A nanobody against A-type ATP synthase subunit C

The target was subunit C (atpC) of the A-type ATP synthase from Archaeoglobus fulgidus.

Target sequence: MITMIYKGNRAAWAYIVARTKVMKSRLLKPEDFRKLLNMEFDEIVRYIGETEYKKEIDELGYKFTGPRLLDHALYANLARTYRKLIEVSFGASKFLIMKYLEKWDVWNIINIIRGKMANVQPEVVDDILVPAGERDMDFWKTLLVKDIEEIVKSFEGTPYYEPLSKIGSEDMSKIEDGLYKVYYRELLKLNPSDFAMKLFLDFIKMEIDIRNVKTLLRLKAEDATPDEIMECTIPGGYELTEEELRKLAAMPIDEMIKALEGYWFWNDVQIEGKEVAAVEIEFDKVWIKTISKRASNYPLSILPVLQYIVLKKVEVDNLRVLGWGKYYGLPSEEIERQMVIL

Starting nanobody, numbered sequentially along the chain: QVQLQESGGGLVQAGGSLRLSCTTSGRTFSSYAFSWFRQAPGEEREFVGAISSSGGRTYYADSVKGRFTISRDNAKNTFYLQMNSLKTEDTAVYYCAAKYTYRWYLSPTEYDYWGQGTQVTVSS

Predicted complex (target, then binder):
Amino acid sequence: MITMIYKGNRAAWAYIVARTKVMKSRLLKPEDFRKLLNMEFDEIVRYIGETEYKKEIDELGYKFTGPRLLDHALYANLARTYRKLIEVSFGASKFLIMKYLEKWDVWNIINIIRGKMANVQPEVVDDILVPAGERDMDFWKTLLVKDIEEIVKSFEGTPYYEPLSKIGSEDMSKIEDGLYKVYYRELLKLNPSDFAMKLFLDFIKMEIDIRNVKTLLRLKAEDATPDEIMECTIPGGYELTEEELRKLAAMPIDEMIKALEGYWFWNDVQIEGKEVAAVEIEFDKVWIKTISKRASNYPLSILPVLQYIVLKKVEVDNLRVLGWGKYYGLPSEEIERQMVIL
Amino acid sequence: QVQLQESGGGLVQAGGSLRLSCTTSGRTFSSYAFSWFRQAPGEEREFVGAISSSGGRTYYADSVKGRFTISRDNAKNTFYLQMNSLKTEDTAVYYCAAKYTYRWYLSPTEYDYWGQGTQVTVSS
């Protein structure tokens, strides 16, 4: 069934890529961000209210103000954009888009639980929910009013139950890692039966590498043990296999950083004089450059669609950093340092 | 297990001063920014101020700018909120929070670790 859907539809790839290309043309450009960096918060809201975010800004502007208006509008637009992508897709493209976007269920689970543990008001958590995965917004709003035990029960019979059942007996960071491990494990069960599925799975494996190198660097800077590091990494990377990660986790940080120079993601990474956390921006830049190059090499495939999904998220992240930073008076140079603009 | 614990809260008269502390345990926080938030009864939790991982940059909400000072002592894994010229509207539970400094959204939903909170009451 999946193989037949895959092989039989070059026209479906052409269609979804064409729709995605139109959507991609509406992304903010580097010049838009340069203008925005010179604006005050209220000017920024007005500026983005004349873009693809107009609908959300208009609808939410009477109810919310300040950074909460921006957060809610950005994530509502992200969800609407991703749901539109699913709606206009069919066959193999729809299947892969839906599987990839299931990560947003993990995002919603994590943010709801973190909010409850920190006693953050449910309506503030609602600002950043993204109903773009398997579950709809009604489901997520129901969870906002449940206690943690009831939330965990809502996932009985799913693969996500196992990590969730450990809340209270495990550190929350381990629960979060467990949820992403489930997400990626289920994706990696897909059979690389043809070239199109191989392109998707290679993309997923490279995404895992980017996530794992960030985890490795962060935990080394935090003096985590090799066993702690291995508990937090995702199996199934492209070059950072479990065996490679175990070797790297056992090294002193200086030796490990030198060893990392031999992997695909170390092309043009700038770490001299930077804190480990700041190096994560460089890996995001490498990731975007890599997925863009691969998408242009395989223009009638899932890769241009996955590229757009990633670029849209990066735009939302940049606008969030910008809006919150400007609202609290951070210097523009500090804000720009946290943005991914290519 | 990573833990944050606030201390130093209490009752103080308007115009007075108070110093809050937040101690960390379980891991090195050298790559983390620290923030103070506060929450009055029936209100949303609000940002008070933040200090970068290096300690070289501090940021404050307009309502406290010039009166509050944030600092950190990396050798003691402790960071501080010095509150001067206190007003009755500063009465709240004060929370410390830590965030990996990858990106600063300054929203309470983005902080990885939180303390239990310490009560500050400013009487007139």

All structures and binding effects described here were model predictions, and experiments might show otherwise.

After S31T in CDR1 and L106Q in CDR3, the binder's predicted affinity was on a par with that of the starting design, which remained the running best. Thr31 packed against the target's Ala221 and Glu222 and hydrogen-bonded to the latter, but the binder's Tyr32 lost its own bond to that glutamate. Gln106 kept the leucine's contacts with target Trp324 and Tyr328 and added Leu330. The gains and losses may have cancelled.

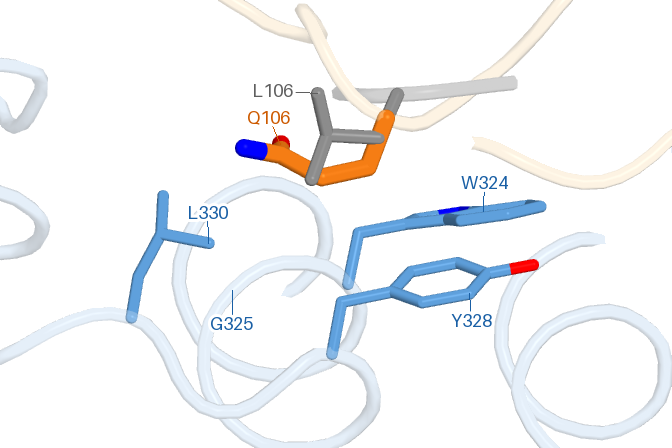
L106Q beside target Trp324, Tyr328 and Leu330, with the old side chain in gray, the new one in orange and target residues in blue. These views use one predicted model apiece and draw its polar contacts as dashes; only those that persist from model to model count as bonds in the text.

Predicted binding strength for the candidate carrying Y105L and T109I, both in CDR3, was far higher, and it became the running best. Tyr105 had rested on the target's Arg320 and Val321, whereas Leu105 lay against Leu330, Ile335 and Gln338, with a backbone hydrogen bond to Gln338. Ile109 retained contact with target Val124 and Ile128 but not Val125. Both mutations put aliphatic side chains against largely nonpolar surfaces, a plausible source of the gain, although neither could be credited separately.

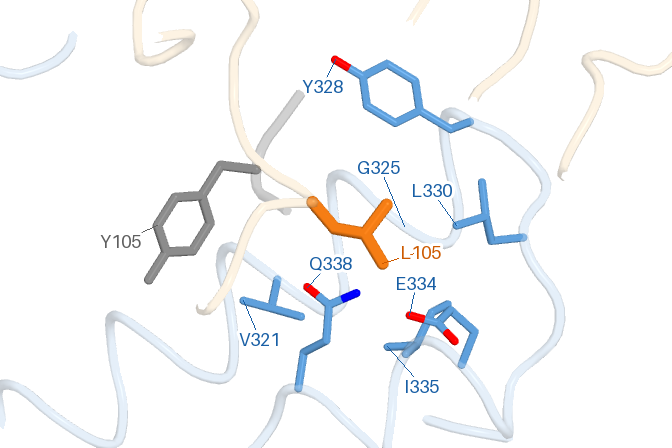
Y105L among target Val321, Leu330, Ile335 and Gln338.

With P108F in CDR3, binding was expected to be poorer than for the running best, and proline was kept. Pro108 had lain against the target's Trp324, while phenylalanine met Val120 instead. The binder's Tyr102 also lost its contacts with target Glu280 and Asp284, suggesting that the rigid proline helped to position the rest of the loop.

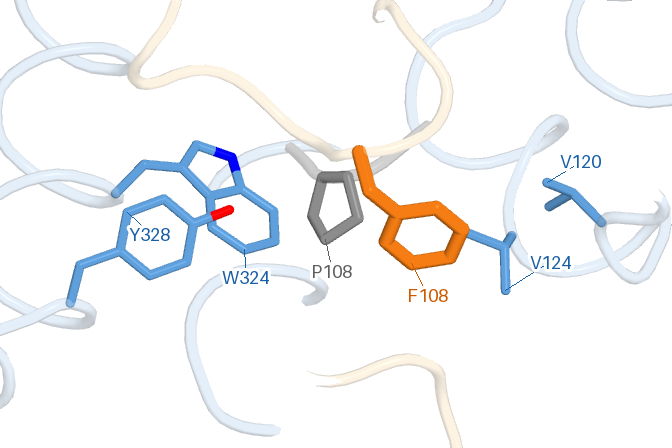
P108F with target Val120, Val124, Trp324 and Tyr328.

Against the target, L106V made for a better predicted binder and was carried forward. Valine preserved the backbone hydrogen bond to the target's Tyr328 but gave up the leucine's packing against Arg320. No new contact explained the improvement. A compact, β-branched residue may simply have suited the loop's conformation.

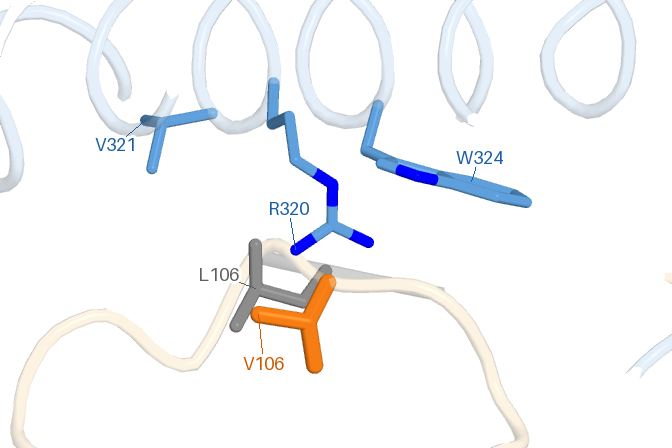
L106V near target Arg320, Val321 and Trp324.

Relative to the running best, S53H in CDR2 together with V106T made the modelled interaction neither stronger nor weaker, and the pair was set aside. His53 packed against and hydrogen-bonded to the target's Glu275, which serine had only grazed, but the binder's Arg57 lost its salt bridge to the same residue, perhaps an even trade. Thr106 kept the backbone bond to target Tyr328.

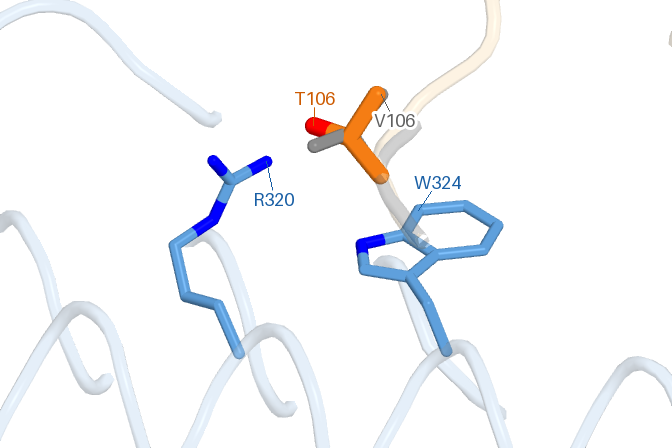
V106T beside target Arg320 and Trp324.

V106T alone was flagged as a possibly neutral change in predicted affinity, so valine stayed. Threonine resembles valine in shape but carries a hydroxyl, and here it added a hydrogen bond to the target's Arg320. Elsewhere, the binder's Arg103 gained a salt bridge to target Asp317, while binder Arg57 lost its bridges to Glu275 and Glu334. The position appeared to tolerate polarity without rewarding it.

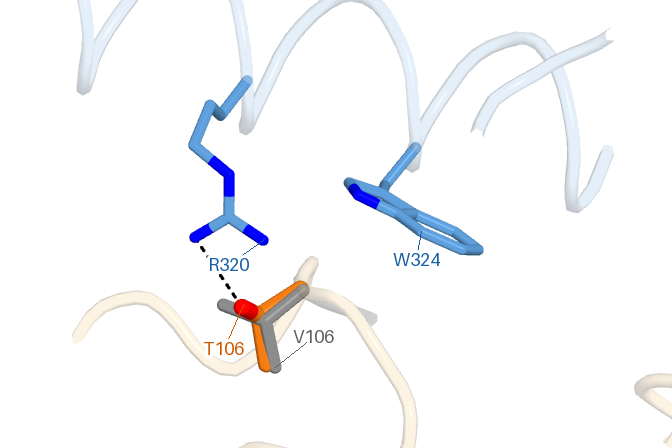
V106T with target Arg320 and Trp324.

After W104L in CDR3, the binder showed a large loss in computed affinity relative to the running best, and tryptophan was retained. Leucine still touched the target's Leu330 and made the backbone bond to Gln338, but it no longer packed against that glutamine. The binder's Tyr100 also lost its hydrogen bond to target Glu280. The broad indole ring probably covered a surface that leucine could not span.

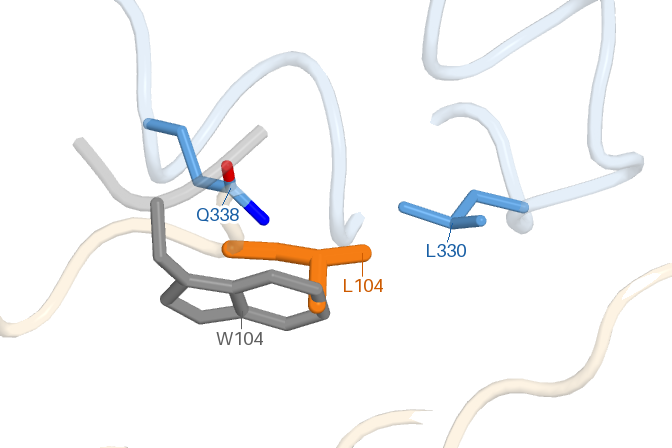
W104L against target Leu330 and Gln338.

Modelled binding strength for the L105I candidate seemed level with the running best, which was left as it was. Both isomers contacted the target's Val321, Gly325, Leu330, Ile335 and Gln338, with isoleucine exchanging Tyr328 for Trp324. This mostly hydrophobic pocket apparently accepted either branching pattern.

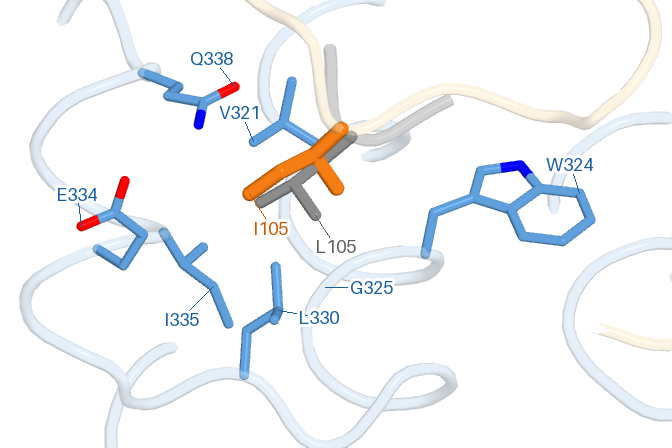
L105I among target Val321, Trp324, Gly325, Leu330, Ile335 and Gln338.

When S30K in CDR1 and T101V in CDR3 were made, binding was predicted to be comparable, and neither was kept. Lys30 replaced the serine's hydrogen bond to the backbone of target Ala221 with a salt bridge to Asp223. Val101 sat against target Ala277 just as threonine had. Charged groups must shed water to pair, which may have offset the value of the new bridge.

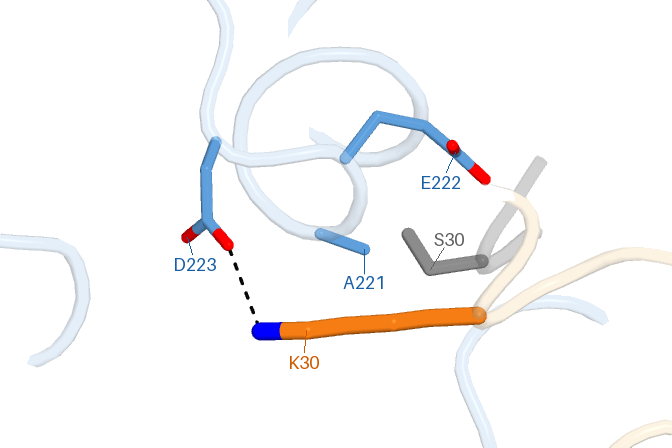
S30K near target Ala221, Glu222 and Asp223.

Together, F29L, L105I and V106T made for a better binder in the predictions, and this candidate became the running best. Position 29, in CDR1, had no lasting contact with the target before or after. Ile105 occupied the same pocket as leucine, trading target Gly325 and Tyr328 for Trp324 and Glu334, and Thr106 kept the backbone bond to Tyr328. The binder's Arg103 gained a salt bridge to target Asp317, and its Trp104 a hydrogen bond to target Glu334. Since L105I and V106T had each been neutral alone, the gain presumably arose from an indirect effect of F29L or from the combination.

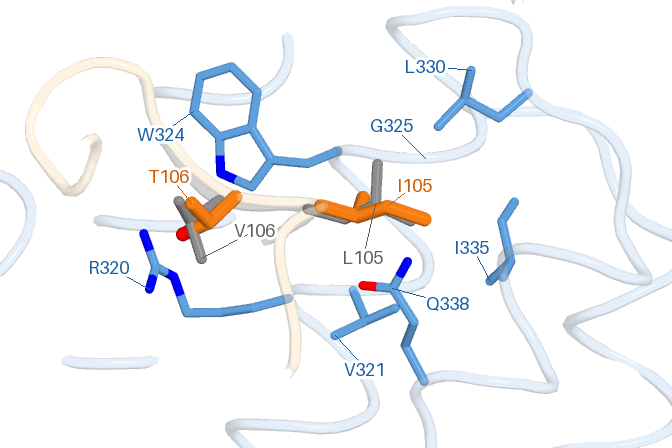
L105I and V106T with target Arg320, Val321, Trp324, Leu330, Ile335 and Gln338.

Relative to the new running best, S31T, I105F and I109V left the computed interaction about as strong, and they were not adopted. Thr31 again hydrogen-bonded to the target's Glu222. Phe105 reached target Gly325 and Tyr328 but lost Glu334, Ile335 and the backbone bond to Gln338. Val109 settled against target Asn111, Val124, Val125 and Ile128, a region that Ile109 by then only brushed. Opposing effects could have been hidden within the group.

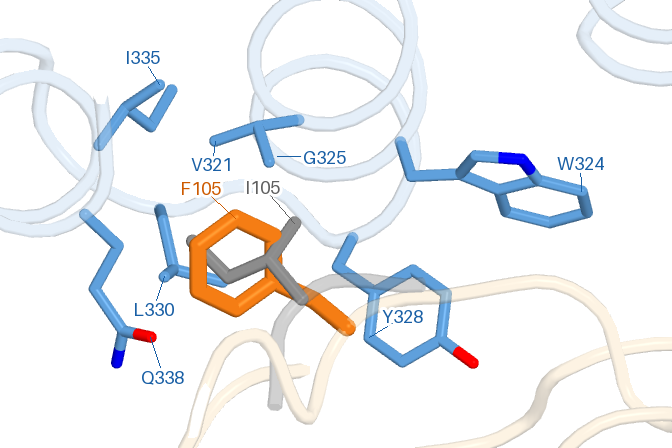
I105F among target Val321, Trp324, Tyr328, Leu330, Ile335 and Gln338.

The CDR3 pair Y102N and E110D was flagged for a predicted loss of affinity and was dropped. Asn102 kept contact with the target's Ala277 and Ile281 and gained Ala278 and a backbone bond to Gln338, but it lacked the tyrosine's packing against Glu280 and hydrogen bond to Asp284. Asp110 preserved the salt bridge to target Arg320 but not the backbone bond to Arg114. Both side chains were shorter, so lost reach at either site may have been responsible.

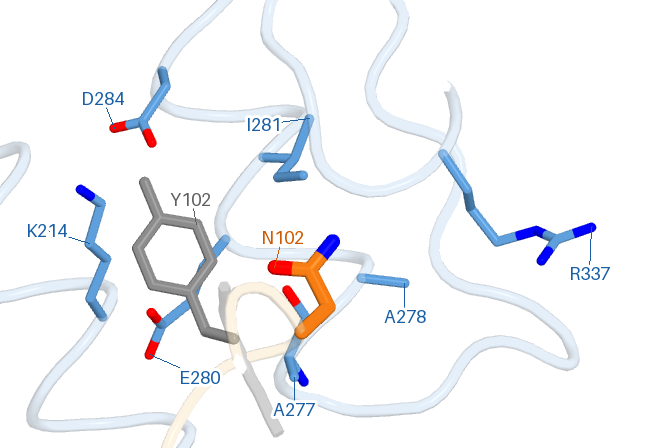
Y102N beside target Ala277, Ala278, Glu280, Ile281 and Asp284.

After Y32R in CDR1 and R57Y in CDR2, predicted affinity fell far below that of the running best, and both were discarded. Arg32 formed a salt bridge with the target's Glu222, which tyrosine had scarcely reached, but brought its positive charge close to Arg218. Tyr57 lay against target Leu330, Pro331 and Glu334, giving up the arginine's salt bridges to Glu275 and Glu334. The nanobody also shifted on the target. Repulsion and lost charge pairing were both plausible causes and could not be separated.

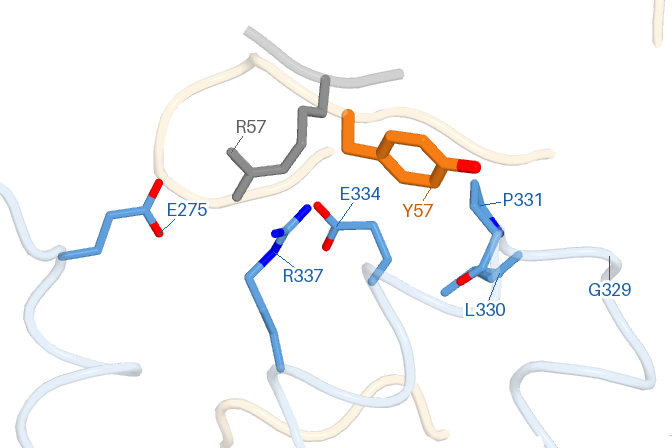
R57Y with target Glu275, Leu330, Pro331, Glu334 and Arg337.

Predicted binding strength for the candidate with S31T, T101V and I105L was level with the running best, which kept its place. Thr31 added packing against the target's Ala221 and Glu222 and a hydrogen bond to the latter, again without evident benefit. Val101 stayed on target Ala277, and Leu105 kept most of the pocket contacts and the backbone bond to target Gln338, as might be expected of conservative mutations.

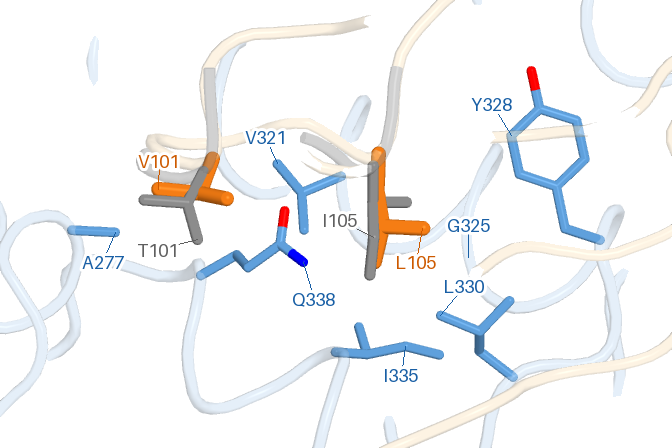
I105L and T101V with target Ala277, Val321, Leu330, Ile335 and Gln338.

The best design overall carried F29L, Y105I, L106T and T109I. It was predicted to bind far better than the starting nanobody, and its interface was modelled with confidence.

Final sequence: QVQLQESGGGLVQAGGSLRLSCTTSGRTLSSYAFSWFRQAPGEEREFVGAISSSGGRTYYADSVKGRFTISRDNAKNTFYLQMNSLKTEDTAVYYCAAKYTYRWITSPIEYDYWGQGTQVTVSS

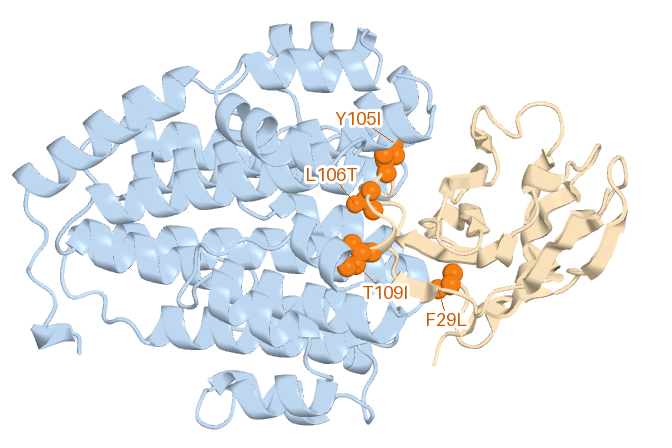
The final complex, with the target in pale blue, the binder in pale orange and the side chains that differ from the start as orange spheres.

The predictions favored an interface carried mainly by CDR3. They preferred tryptophan at binder position 104, against the target's Leu330 and Gln338, and a hydrophobic residue at 105, in the pocket around target Val321, Leu330 and Ile335. Leucine and isoleucine served alike there, and phenylalanine was tolerated alongside other mutations. They also favored valine or threonine at 106 and proline at 108, while leucine at 29 and isoleucine at 109 arrived only within improving combinations. Around this core, the favored binder kept Tyr102 reaching target Asp284, Glu110 paired with target Arg320, and Arg57 bridging target Glu275 and Glu334.

Added polar contacts from binder positions 30, 31 and 53 brought no predicted gain in the combinations tried. The changes to avoid were a smaller side chain at 104, an aromatic ring in place of Pro108, shortening 102 and 110 together, and removing Arg57 while placing a positive charge near the target's Arg218.